Target, a response regulator receiver protein from Chloroflexota: MSRPKILIVDDNPVALSLMRDTLELEESYEVLTTSDPREVLQLCREQLPDLVLMDLQMPKMDGYEVTRRLKADARTRDIPVVALTASRLSVEDMGRAMEAGCAGYLQKPVPRSLLLEAVQRYLRRQTTR

Starting design, a minibinder of 63 residues: LRRFSKNSTPEERAREAEIEKEAAKTVPELVKYFKRKYPGISDEELEELSEPIYDFALGRVLQ

Backbone model:
Amino acid sequence: MSRPKILIVDDNPVALSLMRDTLELEESYEVLTTSDPREVLQLCREQLPDLVLMDLQMPKMDGYEVTRRLKADARTRDIPVVALTASRLSVEDMGRAMEAGCAGYLQKPVPRSLLLEAVQRYLRRQTTR
Amino acid sequence: LRRFSKNSTPEERAREAEIEKEAAKTVPELVKYFKRKYPGISDEELEELSEPIYDFALGRVLQ
């Protein structure tokens, strides 16, 4: 069986490397990374990841807008998107993330155990269809 | 998660229960948000949001 494919989108290189290394160390996942939100739509259409971890707070492109575009496209709309945030979200910001189509969120820095648990949770939901 | 139910210590169970209790406080706030923003929202539409509502509430607590 091919390993589940996880795309991590974050313009902070330290956060990106830490999450990638954590997931790759499990040897259970194929990990793709990008620090450029403008690449996300094309990567998702081409690579069809099983999960996207999406930094919503990037300076060049609104991660909410990228998520909305993924959910509007029939080829990518079923890919779960989990938001990554630098701070605890207000109820209003949680609502905006949910309206964009995010399935949940994690606050950075994400502890290793929470990252692994979250990945397993959202990948397993894909098999209940 | 299944591994918590069988071999967890009393301290681990208490922590898990506190996390769930704190997450449950956020759920009605999110429901109110959606009812306020979408006054005609149906019970079926809110039920479709139940998983993400709980997952977001959980994320707020677990930091």

The site centres on a target helix that presents nonpolar Val91, Met94 and Met98 beside acidic Glu99. It continues across Cys102, Ala103, Gly104 and the strand residue Tyr105 to a helical region bearing Leu114, Arg121, Tyr122 and Arg125. The binder covers it mainly with two helices. Below, residues numbered up to 63 are the binder's, and all higher numbers are the target's.

Every structure here is predicted and every binding outcome is inferred from those predictions, with nothing measured. Each mutant is made from the incumbent, the best design so far, and compared with it.

## Mutant 1: F34Y

Phe34, on the binder's first helix, rests against target Met98, and F34Y adds a hydroxyl to its ring. Computed binding goes down sharply. The mutant has no reliable predicted placement, so its contacts cannot be read, but a polar group may be costly so near the methionine. The starting design remains the incumbent.

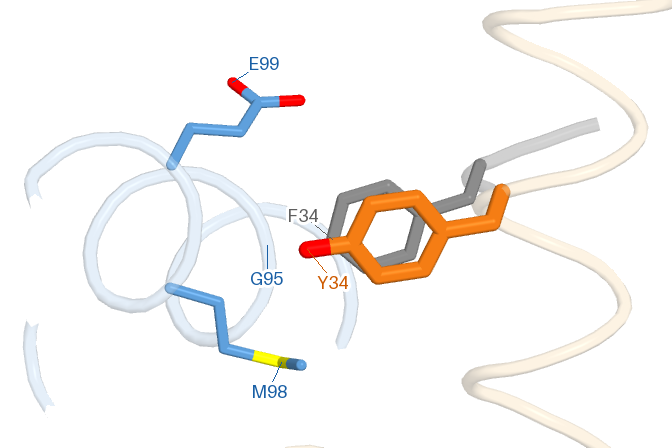
F34Y beside target Gly95, Met98 and Glu99, with the old side chain gray, the new one orange and target residues blue. The close-ups each come from a single predicted structure, whose polar contacts are dashed; the text follows the consensus of the predictions, so the two can differ.

## Mutant 2: L1P, R3P, L62A

All three replacements fall in loops. Leu1 and Arg3 have no lasting target contact, while Leu62 touches target Leu114. The predicted effect is positive, and this mutant becomes the incumbent. None of the new residues holds a steady contact, but Gln63 now reaches Leu114. The prolines may stiffen the N-terminus, though no single replacement can be credited.

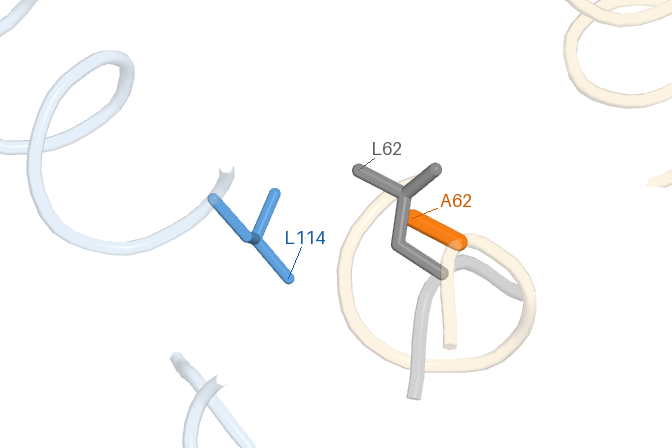
L62A next to target Leu114.

## Mutant 3: K37R

Lys37 of the first helix lies against target Glu99 and forms a salt bridge with it. K37R, which preserves the charge, is expected to reduce affinity. Arginine keeps the bridge but loses the packing, suggesting that lysine's slimmer end fits better here. Lys37 stays.

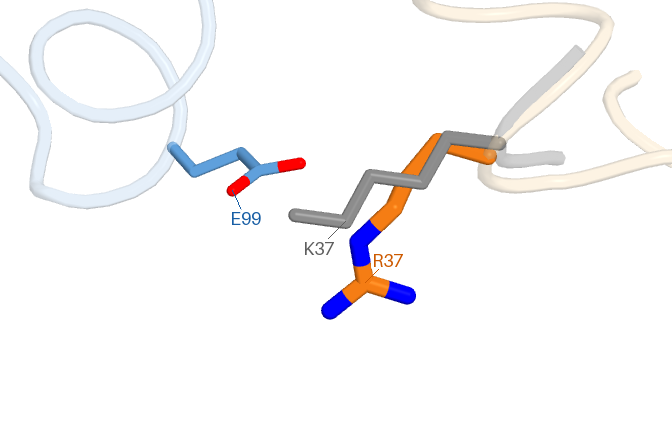
K37R with target Glu99.

## Mutant 4: L30F, L49F, G59H

Leu30 on the first helix nestles among target Val91, Met94 and Met98. On the second, Leu49 grazes Met98 and Gly59 grazes Tyr105. Putting rings at all three positions has a strongly negative predicted effect, and the set is dropped. No dependable complex emerges; crowding is plausible, but its source cannot be singled out.

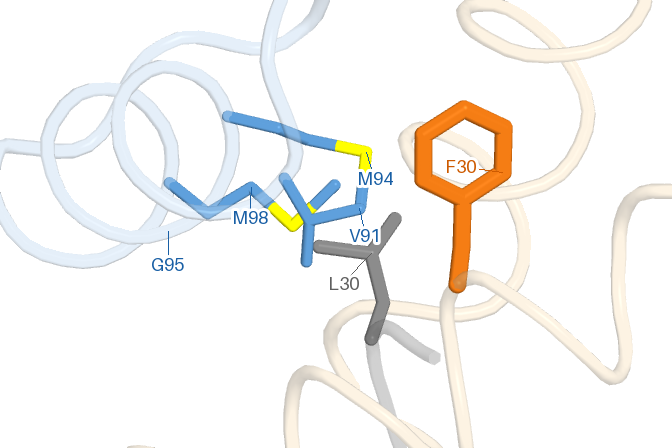
L30F among target Val91, Met94, Gly95 and Met98.

## Mutant 5: D55W

Asp55, in the second helix, hydrogen bonds to target Tyr122 and pairs with Arg125. With D55W, computed binding falls steeply, so the aspartate is retained. The binder's position becomes uncertain, probably because a bulky neutral indole cannot stand in for a small carboxylate serving two polar partners.

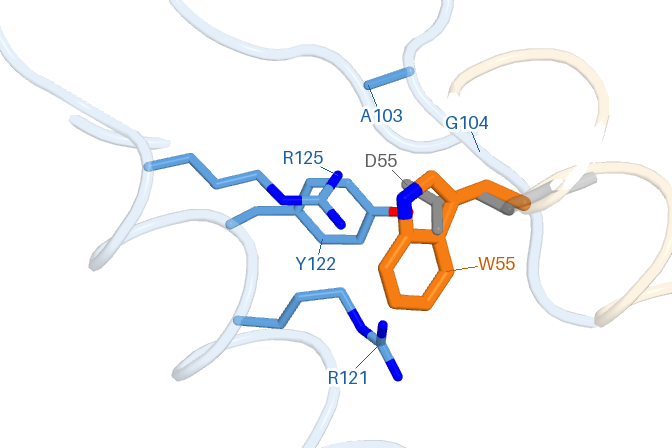
D55W laid onto the earlier design's pose, near target Arg121, Tyr122 and Arg125.

## Mutant 6: L30W

L30W enlarges the leucine that meets target Val91, Met94 and Met98. The predicted effect is negative, and the incumbent stands. Tryptophan keeps those partners and adds Gly95, while Leu58 gains Leu114 and Ala118. However, Phe34 and Lys37 stop packing against Glu99, Ile53 leaves Met98, and Glu16 approaches the like-charged Glu117. The larger ring seems to shift the binder across the site.

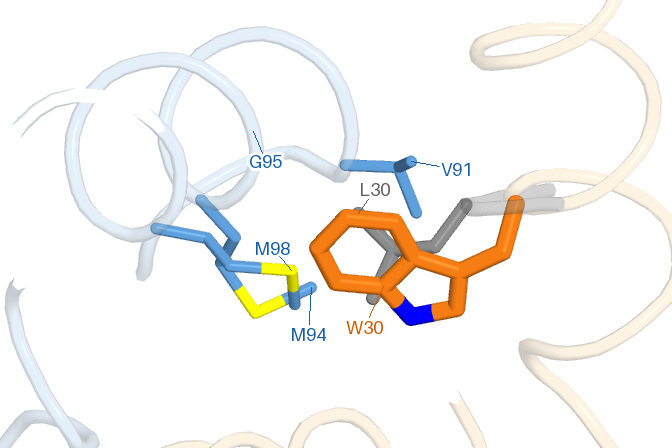
L30W with target Val91, Met94, Gly95 and Met98.

## Mutant 7: Y33R, Y38K, Q63I

Tyr33 of the first helix and Tyr38 in the following loop both hydrogen bond to target Glu99, and Tyr33 also covers Glu92 and Gly95. Terminal Gln63 contacts Gln107 and Leu114. Together, the replacements are expected to reduce affinity greatly, and none is kept. The prediction settles on no clear arrangement. Positive charges may be poor substitutes for the tyrosine rings even beside a glutamate, although Q63I could share the blame.

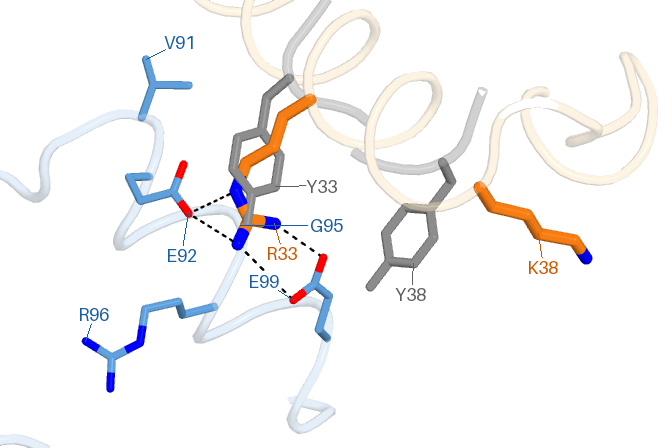
Y33R and Y38K near target Glu92, Gly95, Arg96 and Glu99.

## Mutant 8: Q63F

Gln63 hydrogen bonds to the backbone of target Gln107 and leans on that residue and Leu114. Computed binding goes down with Q63F, leaving the incumbent in place. The ring finds Pro111 and Leu114 but cannot make the hydrogen bond, and Phe34 loses Glu99. The new nonpolar contact apparently fails to repay these losses.

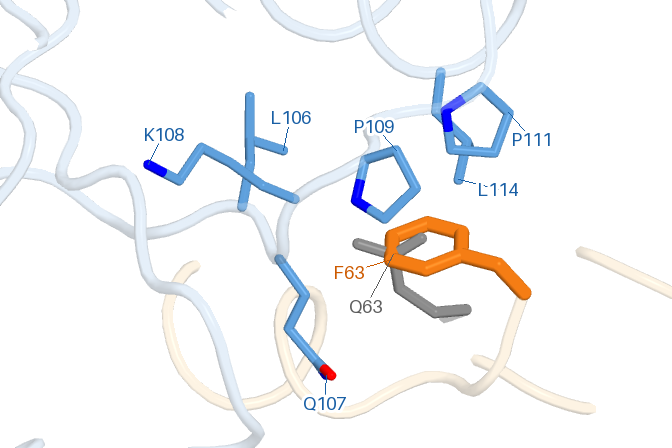
Q63F beside target Gln107, Pro111 and Leu114.

## Mutant 9: R60L

Arg60, late in the second helix, lies along target Arg88, Met94 and Tyr105. It hydrogen bonds to the Leu89 backbone and, through its own backbone, to Tyr105. The predicted effect of R60L is strongly negative, so arginine stays. Leucine only brushes Tyr105, and Asp55 loses its bond to Tyr122. Arginine's reach and polar tip probably help hold this helix in position.

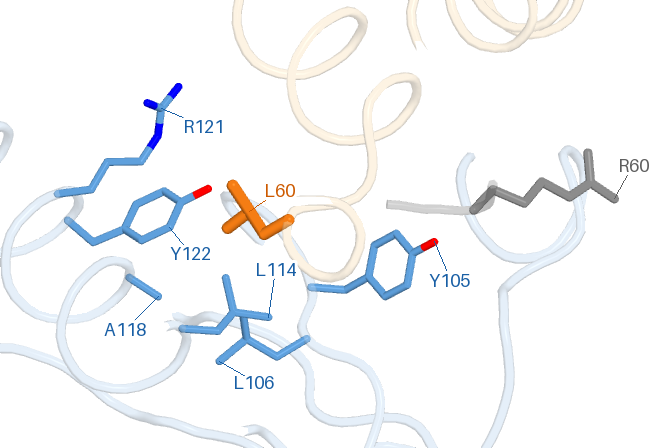
R60L with the old binder laid onto the new pose, near target Tyr105, Leu114 and Tyr122.

## Mutant 10: R2Q, F34W, Y38H

Arg2, in the opening loop, has no regular partner; Phe34 touches target Met98 and Glu99; Tyr38 hydrogen bonds to Glu99. Computed binding drops far below the incumbent's, and the mutant is discarded. Trp34 retains both neighbours, but His38 scarcely reaches Glu99, Lys37 loses its salt bridge and packing there, and Pro52 leaves Met98. A disrupted cluster around Glu99 is the likely cause, with each replacement's share unknown.

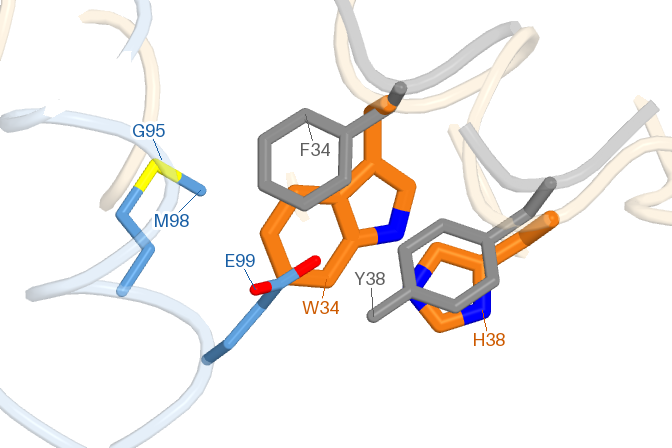
F34W and Y38H with target Gly95, Met98 and Glu99.

## Mutant 11: I53Q, D55S, F56R

In the second helix, Ile53 touches target Met98, Asp55 engages Tyr122 and Arg125, and Phe56 sits between Met94, Ala97, Met98 and the stretch from Cys102 to Tyr105. This combination is expected to reduce affinity severely and is set aside. No trustworthy binding geometry results. Placing a charge in Phe56's largely nonpolar pocket may be costly, but the other replacements could also contribute.

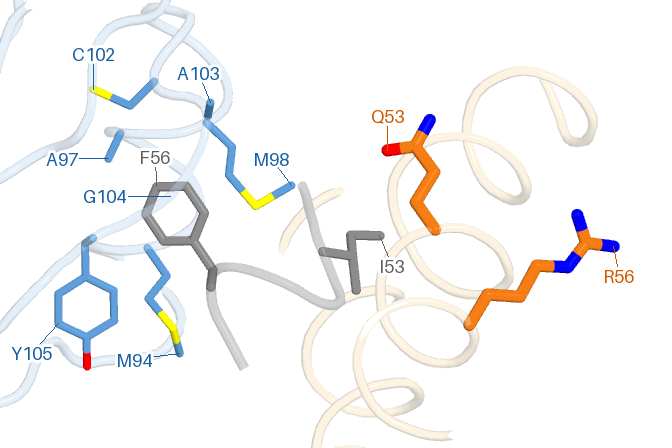
F56R and I53Q laid onto the earlier design's pose, by target Met94, Met98 and Tyr105.

## Mutant 12: F56W

F56W puts a larger aromatic where Phe56 meets target Met94, Met98, Tyr105 and their neighbours. The predicted effect is negative, and phenylalanine remains. Tryptophan keeps the same partners and adds a hydrogen bond to the Ala103 backbone, yet Glu51 parts from Arg125 and Phe34 from Glu99. Accommodating the extra bulk seems to cost contacts on either side.

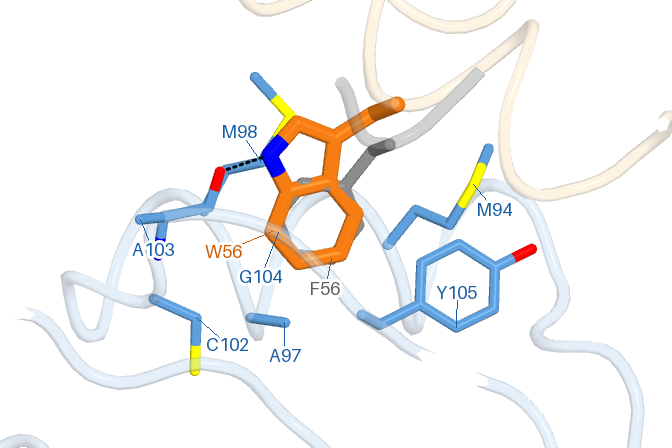
F56W among target Met94, Met98, Ala103 and Tyr105.

## Mutant 13: P52M

Pro52, within the second helix, touches target Met98. P52M sends computed binding down a long way and is not adopted. Methionine still meets Met98, but Phe34 loses Glu99 and distant Gln63 loses Gln107. Proline's compact ring may set a helix shape or spacing that these contacts depend on.

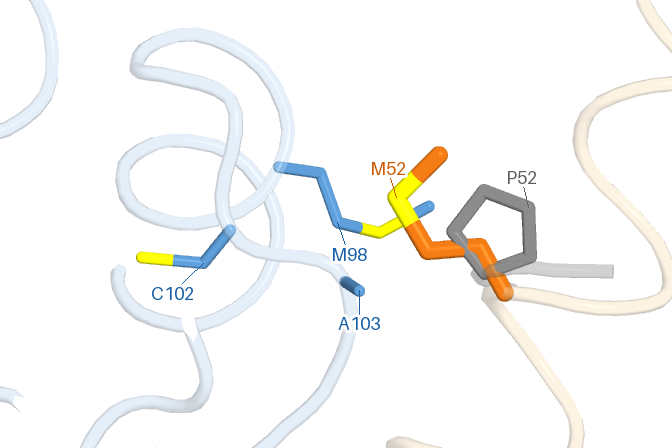
P52M next to target Met98, Cys102 and Ala103.

## Mutant 14: Y33D, D55H, F56L

These replacements alter Tyr33 at target Glu99, Asp55 at Tyr122 and Arg125, and Phe56 in the central pocket. A large reduction in affinity is expected, and the incumbent holds. The mutant cannot be placed with confidence. An acid near Glu99, a lost charge at Arg125 and an underfilled pocket are all possible causes that cannot be separated here.

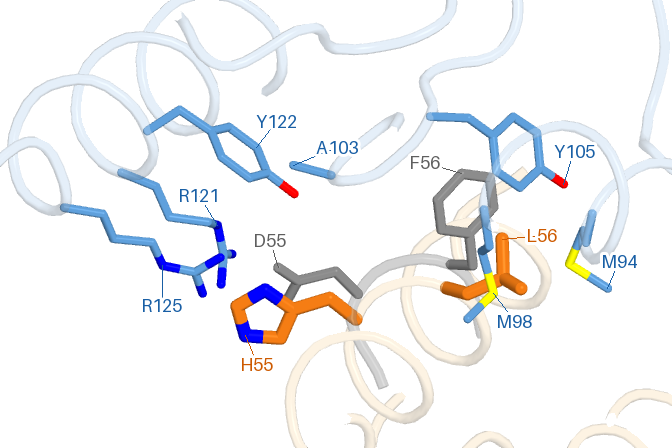
F56L and D55H laid onto the earlier design's pose, near target Met98, Tyr105, Tyr122 and Arg125.

## Mutant 15: E51N

Glu51 of the second helix lies against target Arg125 in a salt bridge. Computed binding goes down with E51N, so glutamate is kept. The shorter, neutral asparagine finds no stable partner, and Arg60 loses its bond to the Leu89 backbone. Both charge and reach probably matter at this edge.

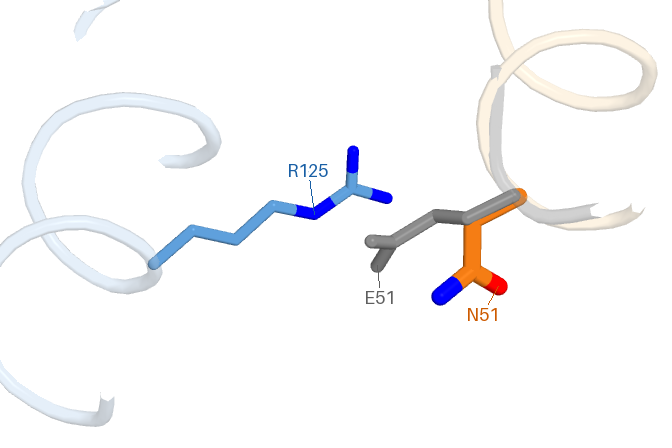
E51N beside target Arg125.

## Mutant 16: I53M

I53M exchanges the branched isoleucine touching target Met98 for a longer, flexible chain. It is expected to enhance affinity, and the mutant becomes the incumbent. Met53 still contacts Met98, while Leu49 now packs there too, Phe34 gains Gly95 and Phe56 gains Leu89. Methionine may let the surrounding nonpolar residues settle closer to the target.

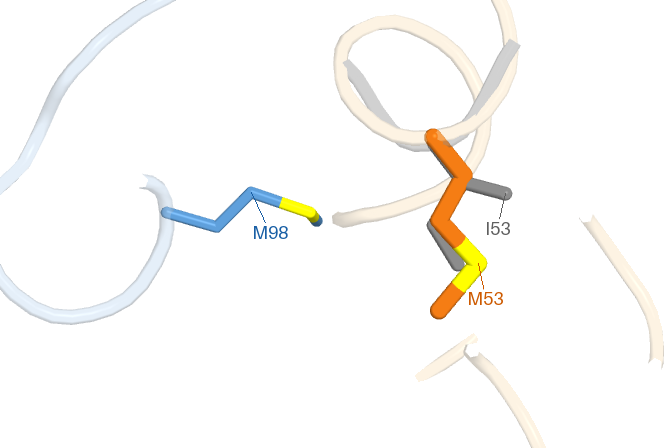
I53M with target Met98.

## Mutant 17: G59L

Gly59 in the second helix only skims target Tyr105, and G59L gives it a sizeable side chain. The predicted effect is strongly negative; glycine stays. Leucine contacts Gly104, Tyr105 and Tyr122, Asp55 gains a bridge to Arg121, and Gln63 engages Tyr105 and Leu106. Meanwhile Phe56 loses Leu89, and Arg88 parts from both its salt-bridge partner Glu22 and the like-charged Lys25. Leucine may wedge the binder away from that loop, though the contacts alone do not explain so large a drop.

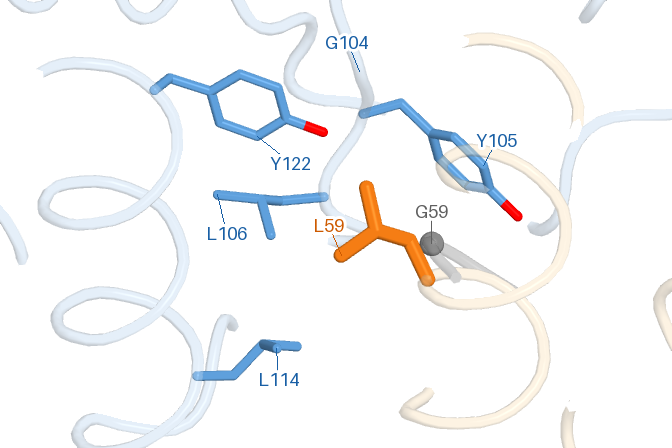
G59L among target Gly104, Tyr105 and Tyr122.

## Mutant 18: E29Q

Glu29 on the first helix rests on target Val91, and E29Q removes its charge. Computed binding is essentially unchanged, and the incumbent is retained. Glutamine keeps the Val91 contact, and Gln63 gains a hydrogen bond to the Pro109 backbone. Packing against valine presumably has little need of a charge.

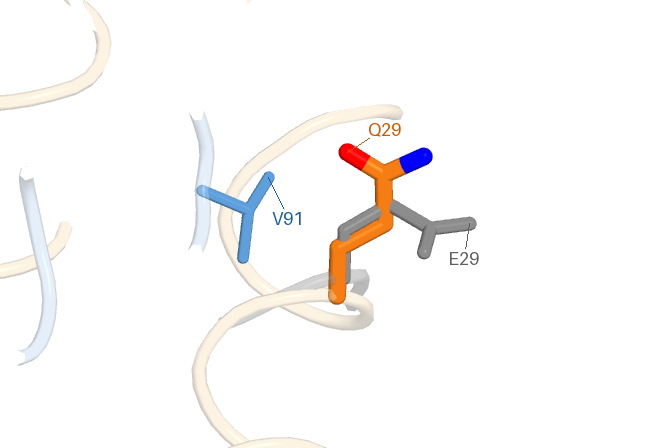
E29Q next to target Val91.

## Mutant 19: K32G

K32G removes a first-helix side chain that has no persistent target contact. The predicted effect is about neutral, and the replacement is not carried forward. Glycine likewise has no partner, suggesting that this position contributes little to the interface.

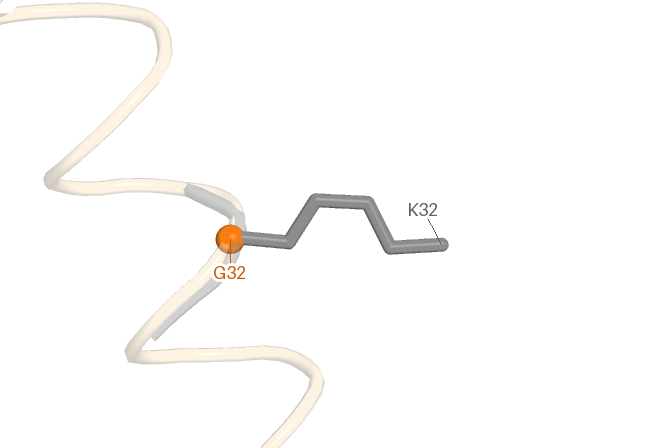
K32G, with no target residue close enough to be drawn.

## The resulting design

The best design carries L1P, R3P, I53M and L62A. Its computed binding is far above that of the start, and its interface is confidently predicted.

Final sequence: PRPFSKNSTPEERAREAEIEKEAAKTVPELVKYFKRKYPGISDEELEELSEPMYDFALGRVAQ

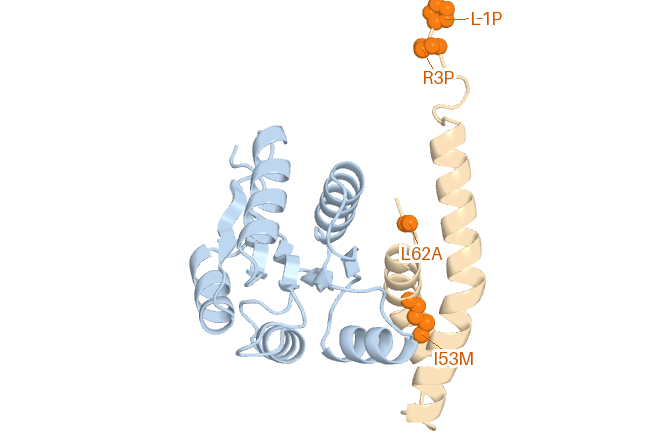
The whole final complex, with the target pale blue, the binder pale orange and side chains that differ from the start as orange spheres.

## What the predictions favor

The predictions favor a closely fitted nonpolar core around target Met94 and Met98: Leu30, Phe34, Pro52, a flexible Met53, and Phe56 in the pocket beside Tyr105. Around it they favor specific polar partners. Tyr33, Lys37 and Tyr38 surround target Glu99, acidic Glu51 and Asp55 face Arg125, Asp55 also bonds to Tyr122, and the long Arg60 reaches the Leu89 backbone. Glutamine is preferred to phenylalanine at binder position 63, whereas positions 29 and 32 tolerate the replacements tried.

The main things to avoid are extra bulk at binder positions 30, 52, 56 and 59, a hydroxyl on Phe34, and changes to the charged side chains at 37, 51, 55 and 60. Added contacts at one spot can come with lower predicted affinity, so each replacement is best judged by what happens across the whole interface.